# Designing an antibody Fv against a Sphingomonas protein

The target is the regulator of ribonuclease activity B domain-containing protein from Sphingomonas.

Target sequence: MTDEQLAEHFAEDDTLLEHLAGDGDRHEIPRDVDVGFVGDPEKLEALADALEAQGWDADEVYEGDDGEHVLEVVREQAITRELIHALTAGMLQIAEKYGVTYDGWGCHLEAGTDH

Starting Fv, numbered sequentially along each chain: VH: EVQLQQSGPELVQPGASVKISCKTSGYTSDNYYIHWVKQSHGKSLEWIGGIFSGTGSASYKQSFKDKATLTVDKSSSTAYMELNSLTSEDSAVYYCATVTGKYWGQGTLVTVSA VL: DILLTQSPAILSVSPGERVSFSCRASQSVDFLLHWFQQRINGSPRLLIEYTDDLASGIPSRFSGSGSGTDFTLTINSVESEDIADYYCQQNGVPPLTFGSGTKLEIK

Structure prediction before any mutation:
């Protein structure tokens, strides 16, 4: 993966983080962060085992609307810029290692309980 | 081929500021991240912060937030790091690097002398 | 911040010997651990990324292994051009940190 490819993914992360901040998200507050992968189901199952060993909760692999198989994993963490860039870089690399495609991250808005 | 060219060595007095440049070339895109790293003599490397050239958005290691300021000039493809309120502890070689670490500048020696 | 402890601080070996560099993280960094070479008066040079992926242009005598907290860089048959300092670096748990370094000397 090239520096240019990483920068493109980080720019997309930054855009999402800015939108969440504009909606009142407090990035430092931990919440469930979801990550998706698509690819061959046997490779996705091997990836799920590796990510569970790293503390991610993996869902069962399922077939999506287009017939492609999907793995979703979740872990509680903050979404500060540095943490999300680390997540994106790591997930892109592990997807490449297992021969599957990284399909992005998402989470709910976390504005904190004081509001 | 990607290349990072840094400005030359600096000899400065305590309390002064210095601004180090890092000119990038060989990219096919003008959107990239540049990291800055400090290496004190005989010691390991320490990450200072990083900046995205597309927006000029910067992030910093907490210990450097009041010491370093990162900027970028897209028209010249040059990233900058300014170090303020220099002390002898700031004497080091400073590197710029790409986010993957595949390309590094040659380093800029900053010497702070009384 | 994640402390990366490299041991030993100095390795002294003969040409052709197999050598291994140890890097231990204070907490798991998963597989997000990289190795750099720095020759005297040189900039850091990426050798291994993501634990075991050989960087482009790096000789196959270099290899990496490990996971979680314990990582190893290996040179199968040391050559004189391998005289350098070696650093591990993690980017799995912000902020990005580097190891203390191991100096390789050739007898």
């Amino acid at each position: 993966m090239t520096d240019e490819q990483l920068a493109e993914h980080f720019a997309e992360d930054d855009t999402l983080l800015e939108h969440l901040a504009g909606d009142g998200d407090r990035h430092e507050i931990p919440r469930d962060v979801d990550v998706g992968f698509v690819g061959d189901p046997e490779k996705l199952e091997a990836l799920a085992d590796a990510l569970e060993a790293q503390g991610w909760d993996a869902d069962e692999v399922y077939e999506g609307d287009d017939g492609e198989h999907v793995l979703e994993v979740v872990r509680e963490q903050a979404i500060t810029r540095e943490l999300i860039h680390a997540l994106t870089a790591g997930m892109l690399q592990i997807a490449e290692k297992y021969g599957v495609t990284y399909d992005g991250w998402g989470c709910h808005l976390e504005a904190g309980t004081d509001h | 081929e990607v290349q990072l060219q840094q400005s030359g060595p600096e000899l400065v007095q305590p309390g002064a500021s210095v601004k180090i440049s890092c000119k990038t070339s060989g990219y096919t895109s003008d959107n990239y991240y540049i990291h800055w790293v400090k290496q004190s003599h005989g010691k390991s490397l320490e990450w200072i912060g990083g900046i995205f050239s597309g927006t000029g958005s910067a992030s910093y290691k907490q210990s450097f937030k009041d010491k370093a300021t990162l900027t970028v000039d897209k028209s010249s493809s040059t990233a900058y790091m300014e170090l303020n309120s220099l002390t002898s502890e700031d004497s080091a070689v400073y590197y710029c690097a790409t986010v993957t670490g595949k390309y590094w500048g040659q380093g800029t020696l900053v010497t702070v002398s009384a | 911040d994640i402390l990366l402890t490299q041991s030993p601080a100095i390795l002294s070996v003969s040409p052709g010997e197999r050598v291994s560099f140890s890097c231990r993280a204070s907490q798991s960094v998963d597989f997000l651990l990289h190795w750099f070479q720095q020759r005297i008066n040189g900039s850091p040079r990426l050798l291994i990324e993501y634990t075991d992926d050989l960087a482009s242009g790096i000789p196959s005598r270099f290899s990496g292994s490990g996971s979680g907290t314990d990582f190893t860089l290996t040179i199968n048959s040391v050559e004189s051009e391998d005289i350098a300092d070696y650093y591990c670096q993690q980017n799995g748990v912000p902020p990005l940190t580097f190891g203390s370094g191991t100096k390789l000397e050739i007898k």

Every structure and binding effect described here is computed rather than measured.

## Light-chain CDR1

What does light Leu32Tyr do?

Prediction: The effect is strongly positive, and the mutation is carried forward. Leucine rests against target Gly90. Tyrosine keeps that contact, reaches target Ala86 and hydrogen-bonds to its backbone. These small helix residues probably leave room for a flat ring. Light Asp30 and Asp52 also gain salt bridges to target Arg75 and Lys97, respectively.

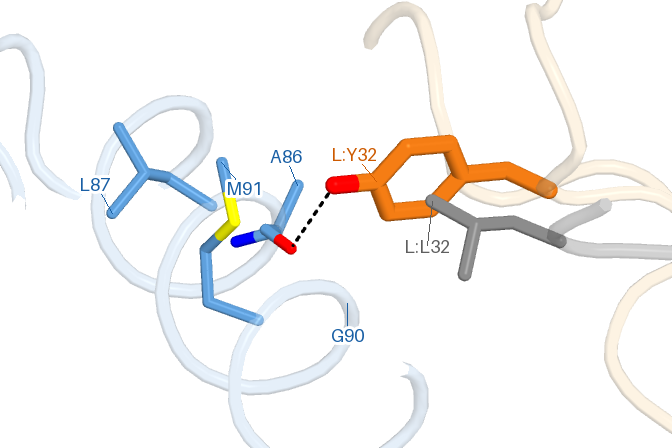
Light Leu32Tyr is shown with the old side chain gray, the new one orange, and target Ala86, Leu87, Gly90 and Met91 blue. Each close-up shows one of several predicted models, with close polar atoms joined by dashes; the text goes by what most predictions agree on, which may be fewer bonds.

## In and around heavy-chain CDR3

What follows from heavy Tyr33Phe/Ser57Ala/Thr100Lys with light Asp53Ala?

Prediction: The effect is strongly negative, and the complex cannot be modelled reliably. The mutations remove groups that hydrogen-bond to target Asp14 and Arg81 (from heavy Tyr33), Asp3 (from heavy Thr100) and Gln93 (from light Asp53). No single loss can be blamed.

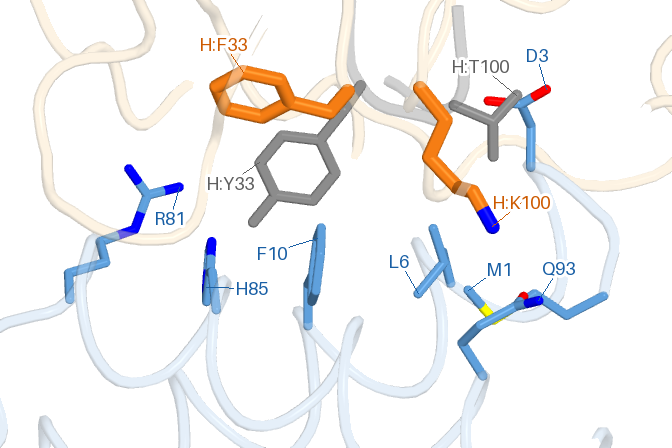
Heavy Thr100Lys/Tyr33Phe is overlaid on the earlier pose, with target Asp3, Phe10, Arg81 and His85.

How does heavy Thr100Arg fare?

Prediction: It has a strongly negative effect, leaving the binding mode uncertain. Heavy Thr100 holds target Asp3 through both backbone and side-chain hydrogen bonds. Arginine offers a complementary charge but is probably too long for this close fit.

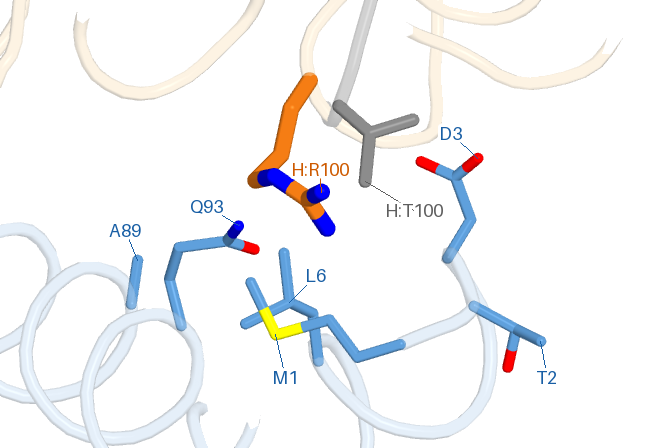
Heavy Thr100Arg is overlaid on the earlier pose near target Met1, Asp3 and Leu6.

What does heavy Lys102Asn change?

Prediction: The result is strongly negative. Lysine donates a hydrogen bond to the backbone of target Met1, whereas asparagine only grazes target Asp3. Lysine's reach, and perhaps its charge near an acidic segment, seems to matter.

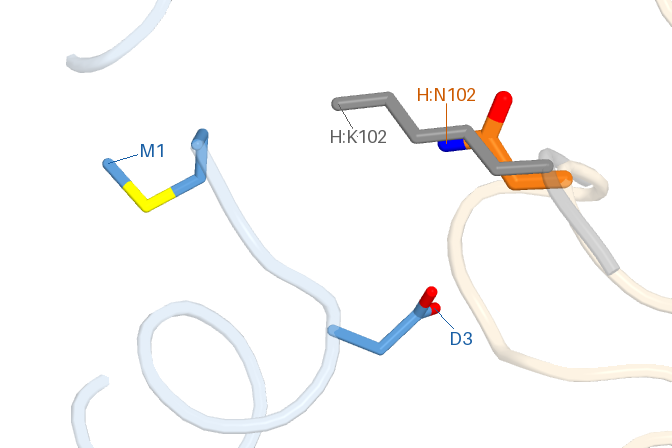
Heavy Lys102Asn appears beside target Met1 and Asp3.

## In and around heavy-chain CDR1 and CDR2

What is the effect of heavy Ser57Leu?

Prediction: It is positive, making this variant the best design so far. The CDR2 serine hardly reaches target Arg81, while leucine lies against it, plausibly along the nonpolar part of its side chain. Heavy Ser29 also gains a backbone hydrogen bond to target Glu4.

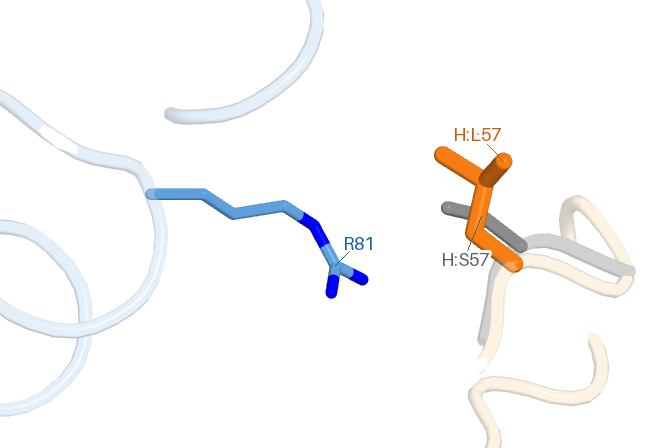
Heavy Ser57Leu is drawn with target Arg81.

How does heavy Ser29Asn compare?

Prediction: The effect is about neutral, so serine stays. This CDR1 position loses its packing against target Glu4 but keeps its backbone hydrogen bond, which suggests that the side chain matters little.

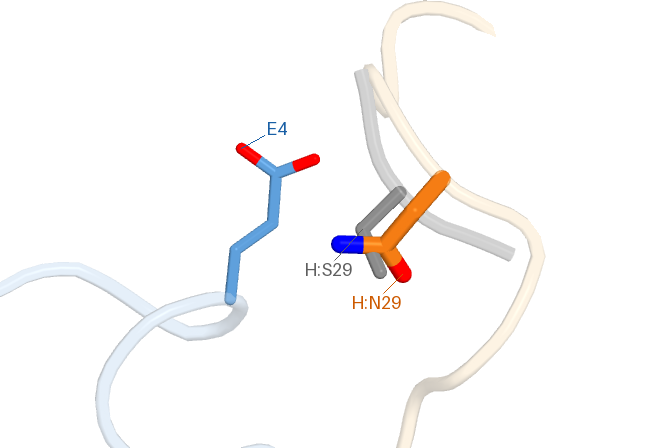
Heavy Ser29Asn appears next to target Glu4.

What happens with heavy Tyr27Phe/Tyr32Phe/Thr98Arg and light Tyr50His?

Prediction: Their combined effect is strongly negative, and no dependable structure emerges. In the best design so far, heavy Tyr27 and Thr98 both contact target Asp3, while light Tyr50 covers target Ala89, Gly90 and Gln93. Arginine may crowd the first site and histidine may underfill the second, but neither mutation is tested alone.

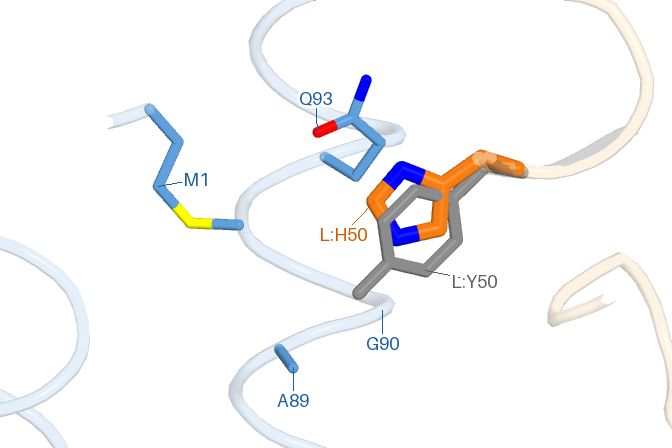
Light Tyr50His is overlaid on the earlier pose near target Ala89, Gly90 and Gln93.

What does heavy Tyr32Phe do alone?

Prediction: Its effect is essentially neutral, and it is not kept. The tyrosine only brushes target Ala7, and phenylalanine makes no lasting contact. The preceding result therefore probably stems from the other mutations.

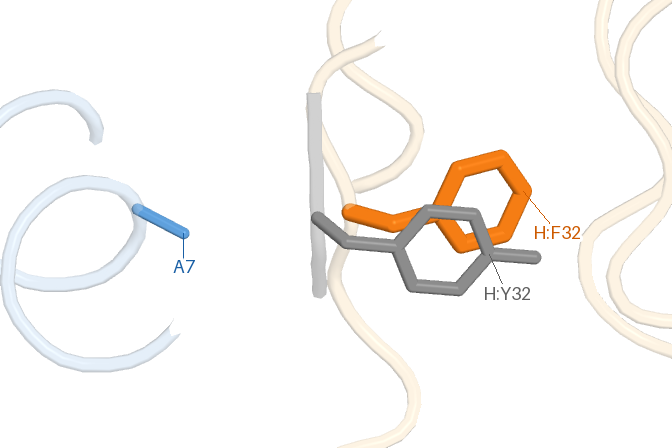
Heavy Tyr32Phe is shown with target Ala7.

What comes of heavy Tyr27Gln/Ser59Val with light Glu49Asp/Asn91Tyr?

Prediction: The effect is strongly negative, and the Fv cannot be placed with confidence. Heavy Tyr27 loses the ring that lies against target Asp3 and Glu4. The other positions make only glancing contacts beforehand, although tyrosine at light position 91 could crowd target Ala86. The cause remains unresolved.

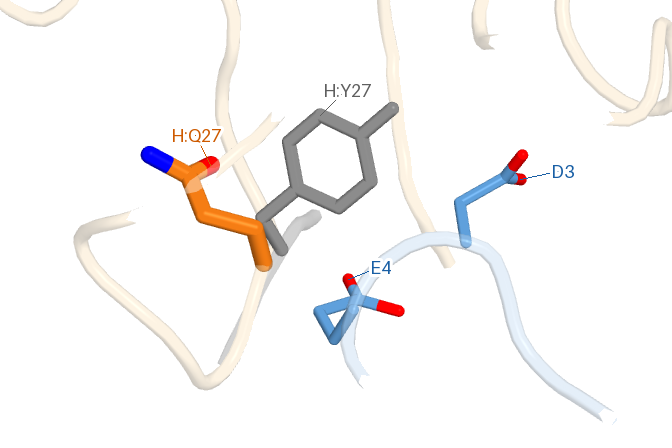
Heavy Tyr27Gln is drawn with target Asp3 and Glu4.

## The light-chain loops and heavy-chain CDR3

How does heavy Leu57Thr with light Asp30Glu/Tyr32Leu/Val93Phe fare?

Prediction: The outcome is strongly negative. Heavy Thr57 still meets target Arg81, light Glu30 keeps the salt bridge to target Arg75, and light position 93 has no stable contact either way. Light Leu32 loses the hydrogen bond to target Ala86 and scarcely reaches Gly90, making it a likely but unproven cause.

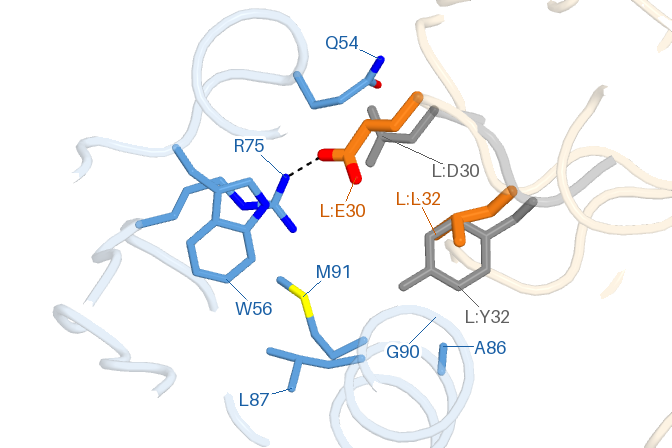
Light Tyr32Leu/Asp30Glu appears with target Arg75, Ala86 and Gly90.

What does light Tyr50Asn do?

Prediction: It has a strongly negative effect and yields no trustworthy pose. The CDR2 tyrosine spreads over target Ala89, Gly90 and Gln93, a stretch of helix that a small polar amide probably cannot cover.

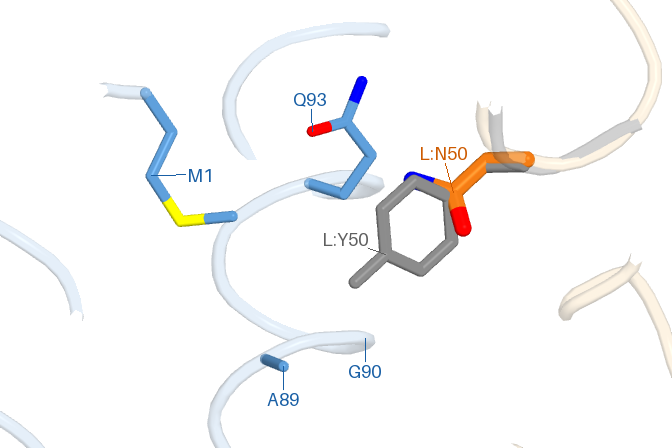
Light Tyr50Asn is overlaid on the earlier pose beside target Ala89, Gly90 and Gln93.

What follows from heavy Thr98Ser?

Prediction: The effect is roughly neutral, and threonine remains. Serine gives up packing against target Asp3 but preserves the hydrogen bond, so the hydroxyl appears more important than the methyl group.

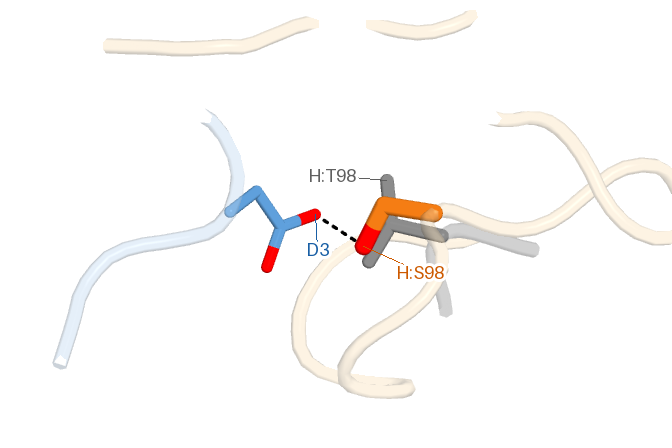
Heavy Thr98Ser is shown beside target Asp3.

How does heavy Tyr103His compare?

Prediction: This mutation is also about neutral and is set aside. Either ring only skims target Asp3, consistent with a peripheral position in CDR3.

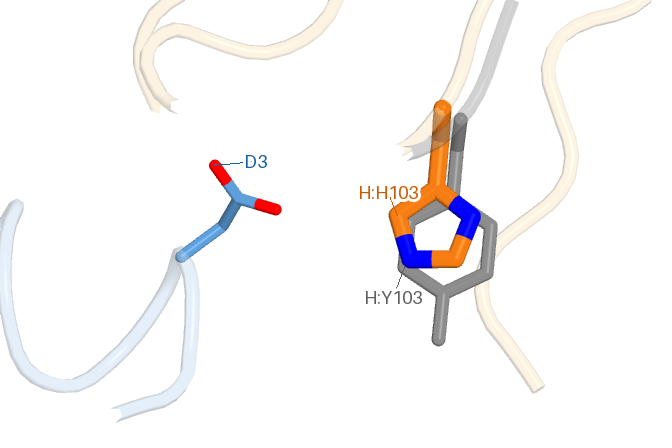
Heavy Tyr103His is drawn with target Asp3.

What happens with heavy Tyr27Ser and light Phe31Met/Tyr32Leu/Pro94Leu?

Prediction: The effect is strongly negative, with no reliable model of the complex. The variant removes rings that meet target Asp3 and Glu4 (heavy Tyr27), Gln54, Gly90 and Ile94 (light Phe31), Ala86 and Gly90 (light Tyr32), and Glu82 and Leu83 (light Pro94). Their contributions cannot be separated here.

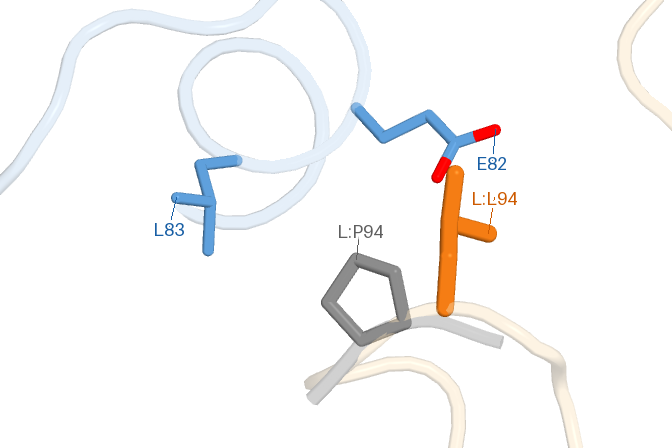
Light Pro94Leu is overlaid on the earlier pose near target Glu82 and Leu83.

What is the effect of light Tyr32Phe?

Prediction: It is strongly negative. Phenylalanine still sits against target Gly90 but loses both the packing and the backbone hydrogen bond at target Ala86. Only the hydroxyl is removed, so that group appears central to tyrosine's advantage.

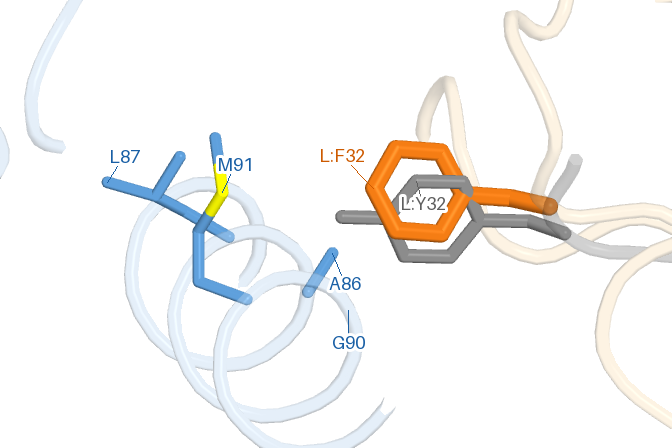
Light Tyr32Phe appears with target Ala86, Leu87, Gly90 and Met91.

## The rim of the interface

What comes of heavy Ser29Asn/Phe52His with light Asp30Glu/Asp53Ala?

Prediction: The effect is positive, and all four mutations are carried forward. Where heavy Phe52 touches target Ala11, histidine lies against target Ala7 and hydrogen-bonds to its backbone. Nearby, heavy Thr55 and Leu57 gain contacts with target Ala11 and Asp14, respectively. Light Glu30 keeps the salt bridge to target Arg75, while heavy Asn29 and light Ala53 lose hydrogen bonds to target Glu4 and Gln93. Histidine's polar ring may help, but no variant isolates it.

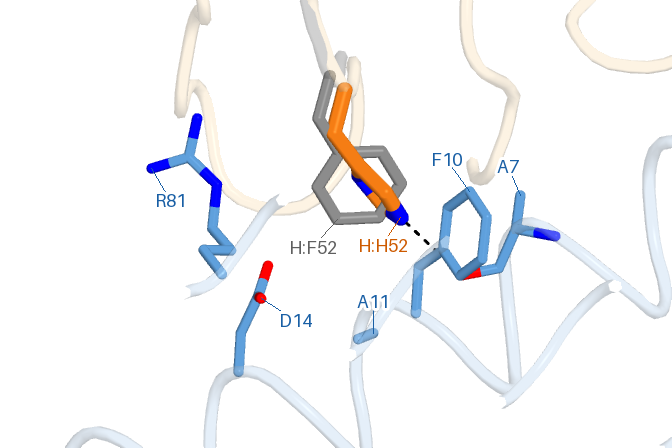
Heavy Phe52His is shown with target Ala7, Phe10, Ala11 and Asp14.

What does light Pro94Gly do?

Prediction: The effect is negative, so proline stays. Its ring nestles against target Glu82 and Leu83, which glycine hardly reaches. Glycine may also loosen this CDR3 loop.

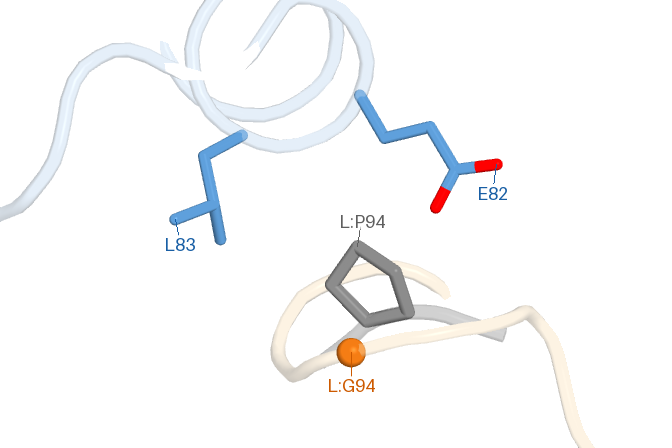
Light Pro94Gly is drawn with target Glu82 and Leu83.

## The whole interface

The best design overall carries heavy Ser29Asn/Phe52His/Ser57Leu and light Asp30Glu/Leu32Tyr/Asp53Ala. Relative to the start, the predicted effect is strongly positive, and the interface is modelled with confidence.

Final sequence: VH: EVQLQQSGPELVQPGASVKISCKTSGYTNDNYYIHWVKQSHGKSLEWIGGIHSGTGLASYKQSFKDKATLTVDKSSSTAYMELNSLTSEDSAVYYCATVTGKYWGQGTLVTVSA VL: DILLTQSPAILSVSPGERVSFSCRASQSVEFYLHWFQQRINGSPRLLIEYTDALASGIPSRFSGSGSGTDFTLTINSVESEDIADYYCQQNGVPPLTFGSGTKLEIK

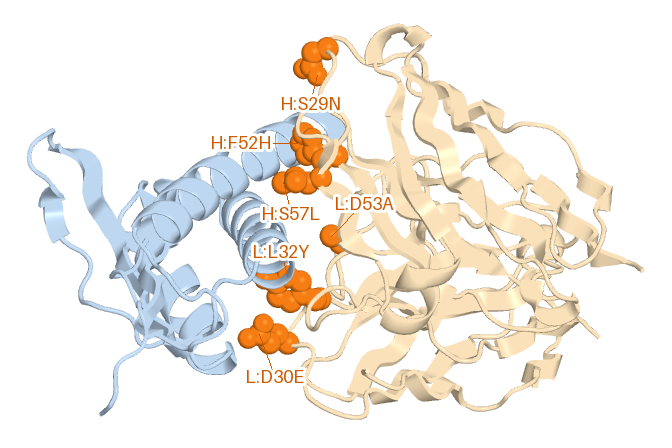
The final complex shows the target in pale blue, the Fv in pale orange, and side chains that differ from the start as orange spheres.

The predictions favor aromatic cover for the target helix from Ala86 to Ile94. Light position 32 calls for tyrosine, whose hydroxyl reaches the target backbone, and light Tyr50 and Phe31 lie alongside it. At the target's N-terminus, they favor small hydroxyl side chains at heavy positions 98 and 100 for target Asp3, and heavy Lys102 for target Met1. Heavy Tyr27 and Thr28 contact target Glu4, though neither is tested alone.

Around these anchors, the preferred design has heavy Leu57 against target Arg81, heavy His52 at target Ala7, light Pro94 against target Glu82 and Leu83, and acidic residues at light positions 30 and 52 opposite target Arg75 and Lys97. Heavy positions 29, 32 and 103 tolerate the mutations tried. The predictions argue against long basic residues in place of the threonines at target Asp3, shortening heavy Lys102, removing the hydroxyl of light Tyr32, and shrinking light Tyr50 or Pro94.